# Side-chain replacements in an antibody Fv designed against a Salinivibrio protein

The target is a maltose acetyltransferase domain-containing protein from Salinivibrio, possibly a single domain of it.

Target sequence: MTEFEKMQRGLPYCPADQELTLFRYAARRLCQQFNRLDPEDASSLNIVTTKLFAHIGDNVEIDAPFFCHYGMNIGIGSNVSVGPNCTILDGAHVSVGDNVSIGPTLGSIPRAIAYYR

The site is largely helical, with adjoining loops, and the binder is an antibody Fv with a heavy chain (HC) and a light chain (LC).

Starting design: VH: EVQLVESGGGLVQPGGSLRLSCAASGFTFSDLFMHWVRQAPGKGLEWVASISTEYDYTSYADSVKGRFTISADTSKNTAYLQMNSLRAEDTAVYYCARDDDDQIYILWAIYLAYWGQGTLVTVSS VL: DIQMTQSPSSLSASVGDRVTITCRASQSIYSKSLAWYQQKPGKAPKLLIYSTSTLQSGVPSRFSGSRSGTDFTLTISSLQPEDFATYYCQQSYRLLVLTFGQGTKVELK

In silico complex, binder last:
């Protein structure tokens, strides 16, 4: 069983594995591109987030900067708003449900914050 | 605009060797992210090997592991498939293929947008 | 390793028929990792659909893709003469590892 397969099954795994390391490099490059794009360039932002995440629904807004380890372990529903400075360390599967708002730390909108424990 | 041209196919005896080339043109990235897919006569598609020069990573189907070597020369935009210890079951049309060259590629979600014309390899006594 | 099983292996249909082809993965895969190809005799395969349901540029809207669990479906809503071909599903699950289904031949009835 590869370390990637262990990660996908929720088993203990070695993050230093070469395959997992290359997946993290690819995700980091996508996050860097997302964070450098013009915030008004909705089509380019959508292309990057669609590539980054395992699933992303409709009407999703994510404000830069954003960071994650893999992206492939993250599923995002529809009608989701994510404020700036969000980091998701998706060493396991993480789901963000529909109609979720994740605000800045000092935000005044106490909507649901969803992640897979 | 992206074109892939295979060459190097032909007739070879069992146990012999052959090198295929895939010349690529029309892309704007420096990475040669290339795949070889073969099709035996009357049969389906079989993935053979993949290379990413940017990540310095190669992968092979179990059926060819240890006998075939994929490589690339980025200065020539060319990928190669060195086929050694050839067997009758290696007889096939060999295609090179790749994804879209103007996108940040995803290492776990590959789709083959561009294909060459194929080159025939026949392994026969 | 992941196996992709296509059904049916062949079918006969008339122009105008609705055609459905199924590809079953041996375990759960990401929707993003599934693609469909069309191949005519003597020609290289042509990408039709990627990420389960996204049409490649230039592909007619009569083609569609969908998913239910580990079953992935290619649908041709109204078969045209140029659609008589062999169709393959393909997945990419691990770093640079690809697997094709065995193919489904669509023939004129």
């Amino acid at each position: 069983m590869t370390e990637f397969e262990k990660m996908q099954r929720g088993l203990p795994y070695c993050p230093a594995d070469q395959e997992l390391t290359l997946f993290r490099y690819a995700a980091r490059r996508l996050c860097q591109q997302f964070n450098r794009l013009d915030p008004e360039d909705a089509s380019s932002l959508n292309i990057v987030t669609t590539k980054l995440f395992a699933h992303i629904g409709d009407n999703v807004e994510i404000d830069a900067p954003f960071f994650c380890h893999y992206g492939m372990n993250i599923g995002i529903g529809s009608n989701v708003s994510v404020g700036p400075n969000c980091t998701i360390l998706d060493g396991a599967h993480v789901s963000v449900g529909d109609n979720v708002s994740i605000g800045p730390t000092l935000g005044s909108i106490p909507r649901a914050i969803a992640y897979y424990r | 605009e992206v074109q892939l041209v295979e060459s190097g196919g032909g007739l070879v005896q069992p146990g012999g060797s052959l090198r295929l080339s895939c010349a690529a043109s029309g892309f704007t990235f420096s990475d040669l992210f290339m795949h070889w897919v073969r099709q035996a006569p009357g049969k389906g598609l079989e993935w053979v090997a993949s290379i990413s020069t940017e990540y310095d990573y190669t992968s092979y189907a179990d059926s060819v592991k240890g006998r075939f070597t994929i490589s690339a020369d980025t200065s020539k935009n060319t990928a190669y498939l060195q086929m050694n210890s050839l067997r009758a079951e290696d007889t096939a049309v060999y295609y090179c293929a790749r994804d879209d060259d103007d996108q940040i590629y995803i290492l776990w979600a590959i789709y083959l947008a561009y294909w060459g014309q194929g080159t025939l390899v026949t392994v026969s006594s | 390793d992941i196996q992709m099983t296509q059904s049916p292996s062949s079918l006969s249909a008339s122009v105008g028929d609705r055609v459905t082809i199924t590809c079953r993965a041996s375990q759960s895969i990401y929707s993003k990792s599934l693609a469909w190809y069309q191949q005519k005799p003597g020609k290289a395969p042509k990408l039709l659909i990627y990420s389960t349901s996204t049409l490649q540029s230039g592909v007619p809207s009569r083609f569609s893709g969908s998913r239910s669990g580990t079953d992935f479906t290619l649908t041709i809503s109204s078969l045209q003469p140029e659609d008589f071909a062999t169709y393959y599903c393909q997945q990419s699950y691990r770093l640079l590892v690809l697997t094709f289904g065995q193919g489904t031949k669509v023939e004129l009835k």

Numbering is sequential along each chain, and residues without an HC or LC label belong to the target. The site combines nonpolar residues, including F4, L22, F23, A26 and M72, with charged ones such as E19, R29 and K51. All structures and effects on binding described here are computed, not measured.

## 1. HC I106V

Shortening this CDR-H3 side chain is predicted to be neutral. Valine rests against K51 as isoleucine does, suggesting that the extra carbon adds little. The starting design is kept.

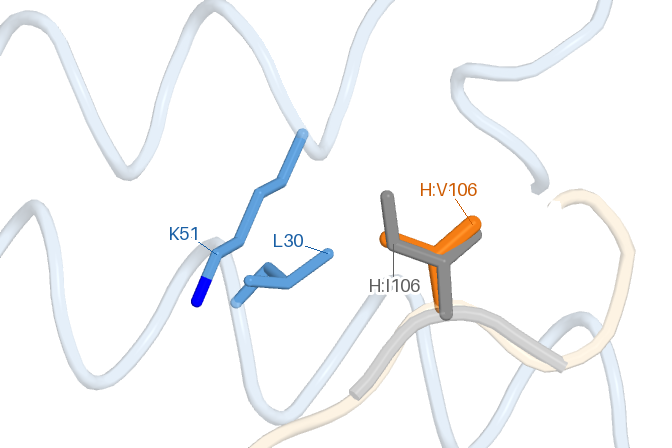
HC I106V near L30 and K51, with the old side chain gray, the new one orange and target residues blue. Only one of the repeated predictions is pictured each time, with dashes for its possible hydrogen bonds; the discussion ignores those that don't recur across predictions.

## 2. LC Y30W, LC Y93W and LC L95R

Together, these replacements are predicted to be strongly deleterious. Beforehand, LC Y30 in CDR-L1 hydrogen-bonds to Q8, N73 and the M72 backbone. In CDR-L3, LC Y93 touches F4, and LC L95 lies against E19, L22 and F23. The variant cannot be placed reliably on the target. Bulkier rings or a charge on a nonpolar surface may be responsible.

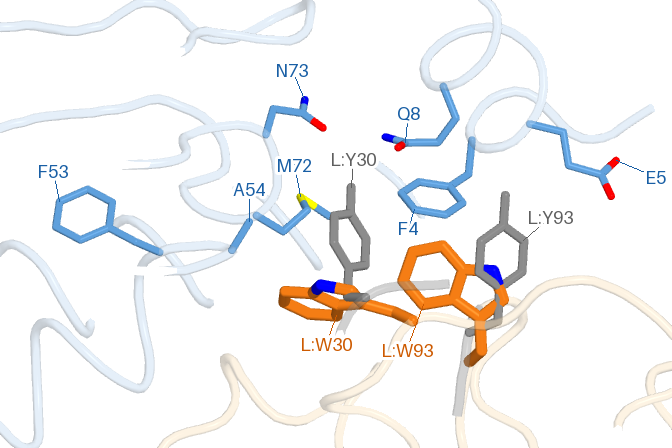
LC Y30W and LC Y93W with target residues including F4, Q8, A54 and M72.

## 3. HC Y55F and LC Y30N

This pair is predicted to be beneficial and is carried forward. In CDR-H2, HC F55 lacks the hydroxyl of tyrosine and loses the hydrogen bond to R29, but still lies against A26 and R29 and trades L22 for Y25. The smaller LC N30 exchanges the tyrosine's contacts for a hydrogen bond to the A54 backbone.

LC Y93 now hydrogen-bonds to Q8 and touches M72, perhaps using the vacated space, while HC I104 and HC L107 lose some contacts. Neither replacement can be credited alone.

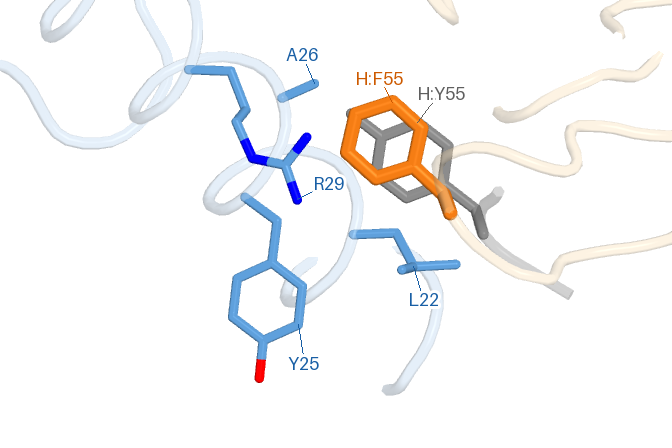
HC Y55F with L22, Y25, A26 and R29.

## 4. LC R94L

A strongly deleterious effect is predicted for this CDR-L3 replacement. The arginine forms a salt bridge with E19, which leucine cannot supply, and the variant has no dependable modelled position. The charge pair probably helps anchor the loop.

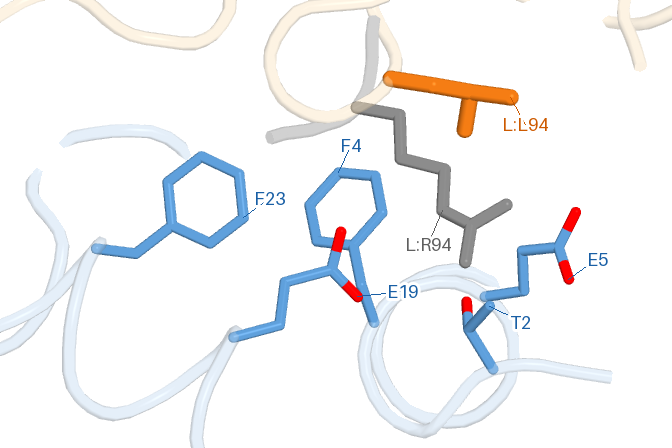
LC R94L with T2, F4, E5, E19 and F23.

## 5. LC S31E

Glutamate at this CDR-L1 position is predicted to be beneficial and joins the best design so far. Serine makes no steady contact, whereas the longer glutamate reaches H55 in a target loop and hydrogen-bonds to it. That bond appears to outweigh the loss of contact between HC F55 and R29.

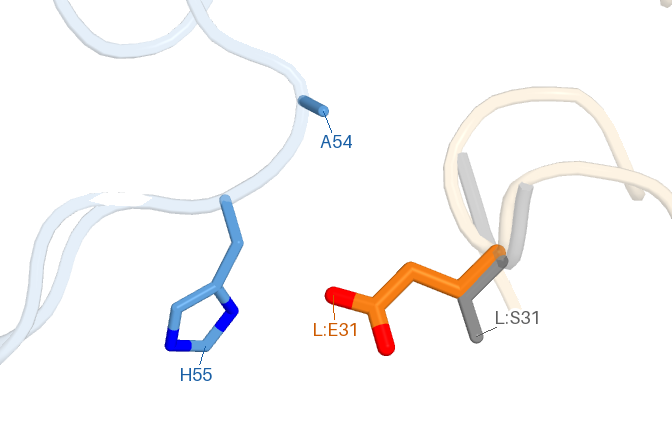
LC S31E with A54 and H55.

## 6. HC Y57H and LC Y93I

The combination is predicted to be strongly deleterious. HC H57 in CDR-H2 keeps the contact with L22 but not Q18. LC I93 still touches F4 but loses M72 and, having no hydroxyl, the hydrogen bond to Q8. LC D1 also approaches the like-charged E5. Any of these changes could contribute.

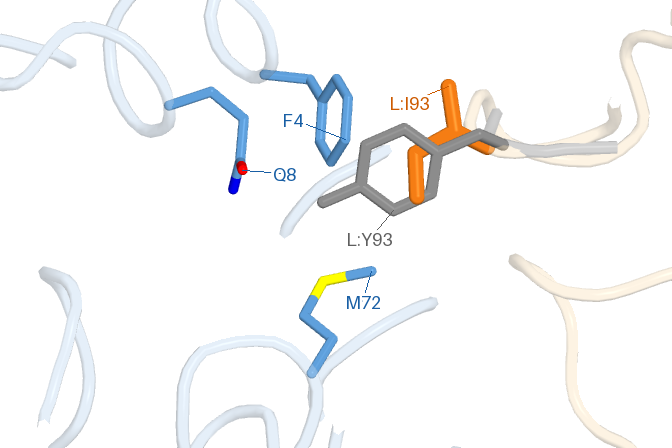
LC Y93I with F4, Q8 and M72.

## 7. HC D101Y

This CDR-H3 replacement is predicted to be deleterious. Aspartate forms a salt bridge with K51, while the uncharged tyrosine finds no steady partner. LC K32 also loses its hydrogen bond to the K51 backbone, so a looser hold on that residue is a likely cause.

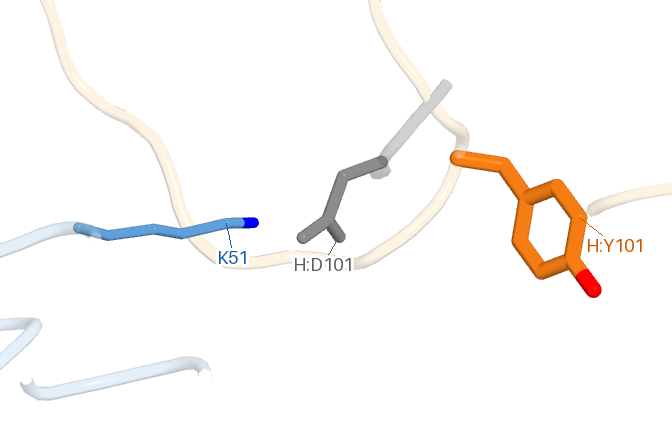
HC D101Y with K51.

## 8. HC I104G

Removing this CDR-H3 side chain is predicted to be deleterious. Isoleucine leans against K51, whose long hydrocarbon stem suits a nonpolar neighbour, and glycine makes no lasting contact here. The cost plausibly comes from giving up that contact with nothing in exchange.

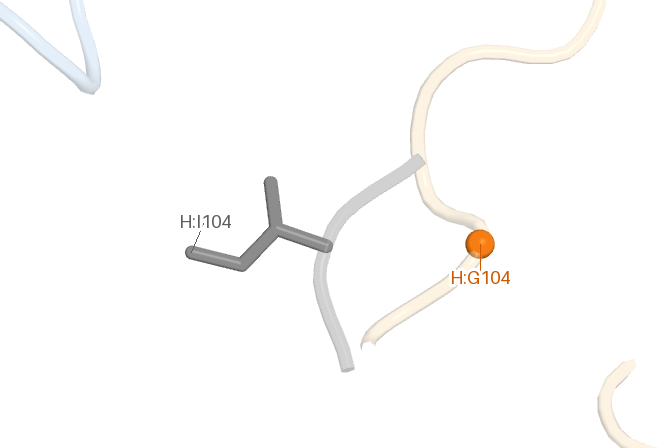
HC I104G, with the old binder laid onto the new pose and no target residue close enough to draw.

## 9. HC F33Y and HC I104G

The prediction for this pair is deleterious. HC position 33, in CDR-H1, makes no steady contact with either ring, and HC G104 again loses K51. The added hydroxyl does not appear to compensate.

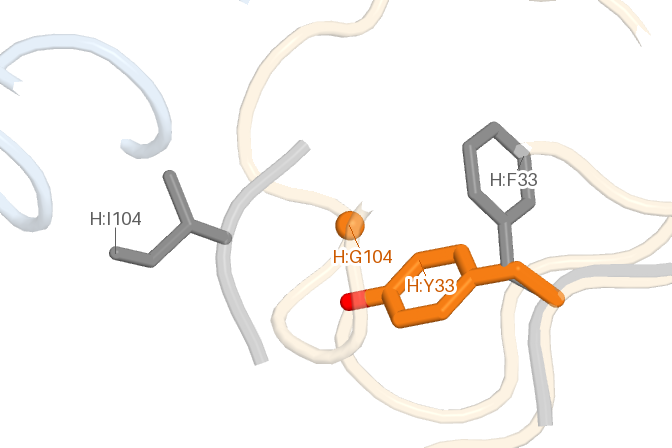
HC I104G and HC F33Y, with the old binder laid onto the new pose and no target residue within drawing range.

## 10. HC I106V, LC E31L and LC Y93L

This variant is predicted to be strongly deleterious. HC V106 stays against K51, but LC L31 cannot hydrogen-bond to H55, and LC L93 only grazes F4, losing Q8 and M72. LC D1 again nears E5. Because HC I106V alone is neutral in the starting design, the LC replacements are the likelier cause.

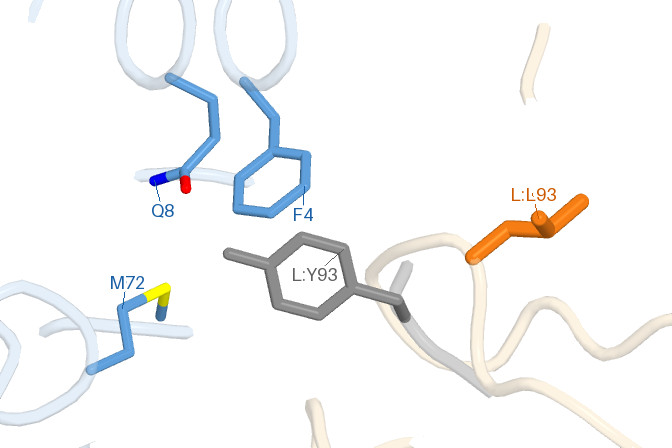
LC Y93L with F4, Q8 and M72.

## 11. HC F55L, HC I104T and LC L95Y

These replacements are predicted to be strongly deleterious as a set. In the best design so far, HC F55 covers L22, Y25 and A26, HC I104 touches K51, and LC L95 fits against E19, L22 and F23. No trustworthy pose emerges for the variant, so contacts cannot identify the cause, although tyrosine may be too large for the leucine's place.

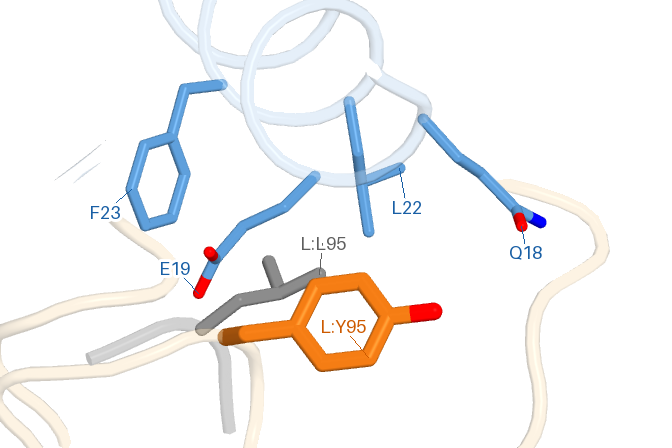
LC L95Y with Q18, E19, L22 and F23.

## 12. HC F55E, HC D101R and HC L107I

A strongly deleterious outcome is predicted. HC E55 gains a salt bridge with R29 but gives up the ring's nonpolar contacts. HC R101 loses the salt bridge with K51 and now shares its charge, while HC I107 keeps F23 and A26 but leaves L22. The bond from LC E31 to H55 also disappears. The new charge pair seems insufficient to offset these losses.

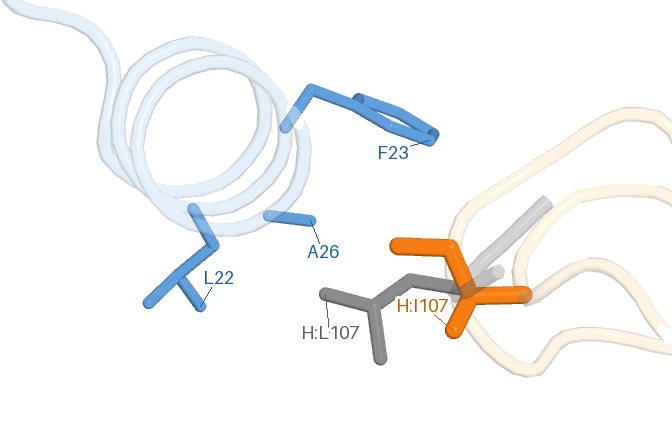
HC L107I with L22, F23 and A26.

## 13. HC Y105F and LC E31M

The two replacements are predicted to be strongly deleterious. Either ring at HC position 105 in CDR-H3 only brushes the target around L30, whereas LC M31 loses the hydrogen bond to H55. New contacts with R29 and a salt bridge from HC D102 to K51 do not rescue the variant. Loss of the glutamate is the likelier cause, in line with variant 5, but is not isolated here.

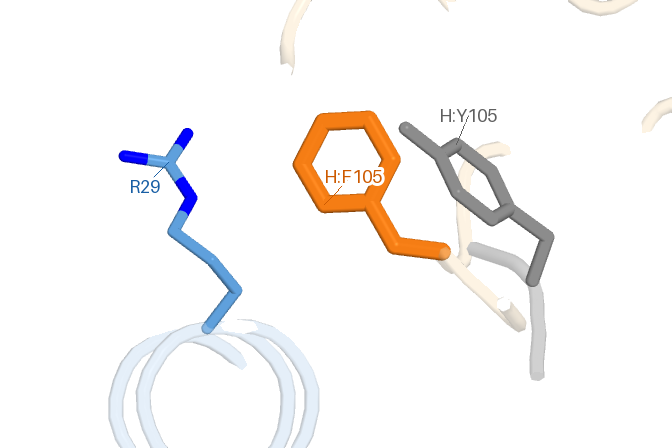
HC Y105F with R29.

## 14. HC Q103W and HC I104Q

Changing these CDR-H3 neighbours is predicted to be deleterious. HC W103 rests on Q33, which the glutamine only skims, but HC Q104 loses K51. Hydrogen bonds from LC E31 to H55 and from LC K32 to the K51 backbone also vanish, suggesting a disturbance that extends to CDR-L1.

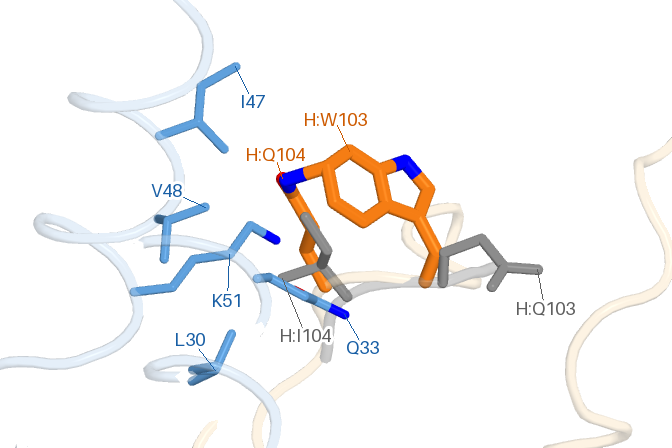
HC Q103W and HC I104Q with L30, Q33, I47, V48 and K51.

## 15. HC I104G, HC I106V and LC V97T

This combination is predicted to be beneficial, and all three replacements are kept. HC G104 trades side-chain contact with K51 for a backbone hydrogen bond to it. HC D100 gains a backbone bond to K51 as well, and HC Q103 hydrogen-bonds to Q33, although LC K32 loses its bond to the K51 backbone. HC V106 only lightly touches A26, L30 and K51, and LC position 97 in CDR-L3 has no steady contact before or after.

HC I104G is deleterious in variants 8 and 9, so its effect appears to depend on context. One or both of the accompanying replacements may let the more flexible loop settle differently.

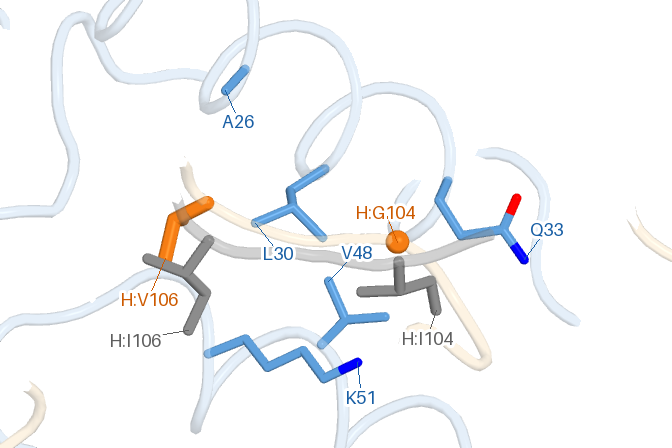
HC I104G and HC I106V with A26, L30, Q33, V48 and K51.

## Final design and target preferences

Variant 15 is the best design overall, with a confidently modelled interface and predicted binding far better than at the start. It carries HC Y55F, HC I104G, HC I106V, LC Y30N, LC S31E and LC V97T.

Final design: VH: EVQLVESGGGLVQPGGSLRLSCAASGFTFSDLFMHWVRQAPGKGLEWVASISTEFDYTSYADSVKGRFTISADTSKNTAYLQMNSLRAEDTAVYYCARDDDDQGYVLWAIYLAYWGQGTLVTVSS VL: DIQMTQSPSSLSASVGDRVTITCRASQSINEKSLAWYQQKPGKAPKLLIYSTSTLQSGVPSRFSGSRSGTDFTLTISSLQPEDFATYYCQQSYRLLTLTFGQGTKVELK

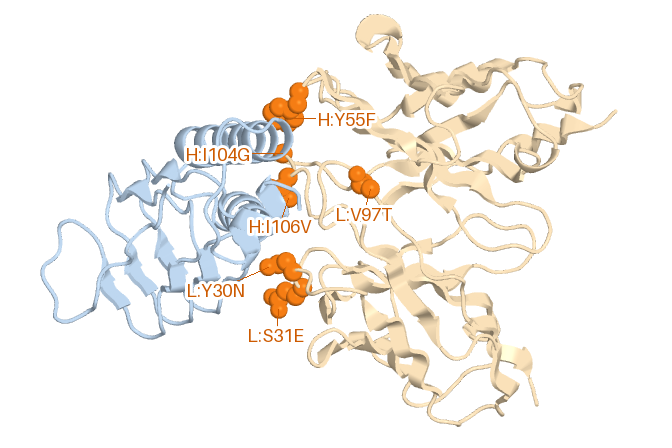
The final complex, with the target pale blue, the binder pale orange and side chains that differ from the start as orange spheres.

The predictions favor nonpolar side chains over L22, F23, Y25, A26 and M72, supplied by HC F55, HC L107, LC L95 and the untested HC W108. Around them, the clearest preferences are arginine at LC position 94 for E19, glutamate at LC position 31 for H55, and aspartate at HC position 101, although its salt bridge with K51 is absent from the final model. Tyrosine appears to suit LC position 93, offering a ring to F4 and a hydroxyl to Q8. HC E54 pairs with R29 and LC K32 bonds to the T50 and F53 backbones, but neither is varied.

The predictions disfavor removing the partners of E19 and H55, or giving up contact with K51 without compensation, such as hydrogen bonds from the CDR-H3 backbone. Every variant that replaces LC Y93 or LC L95 is also predicted to be strongly deleterious, though each carries other replacements too.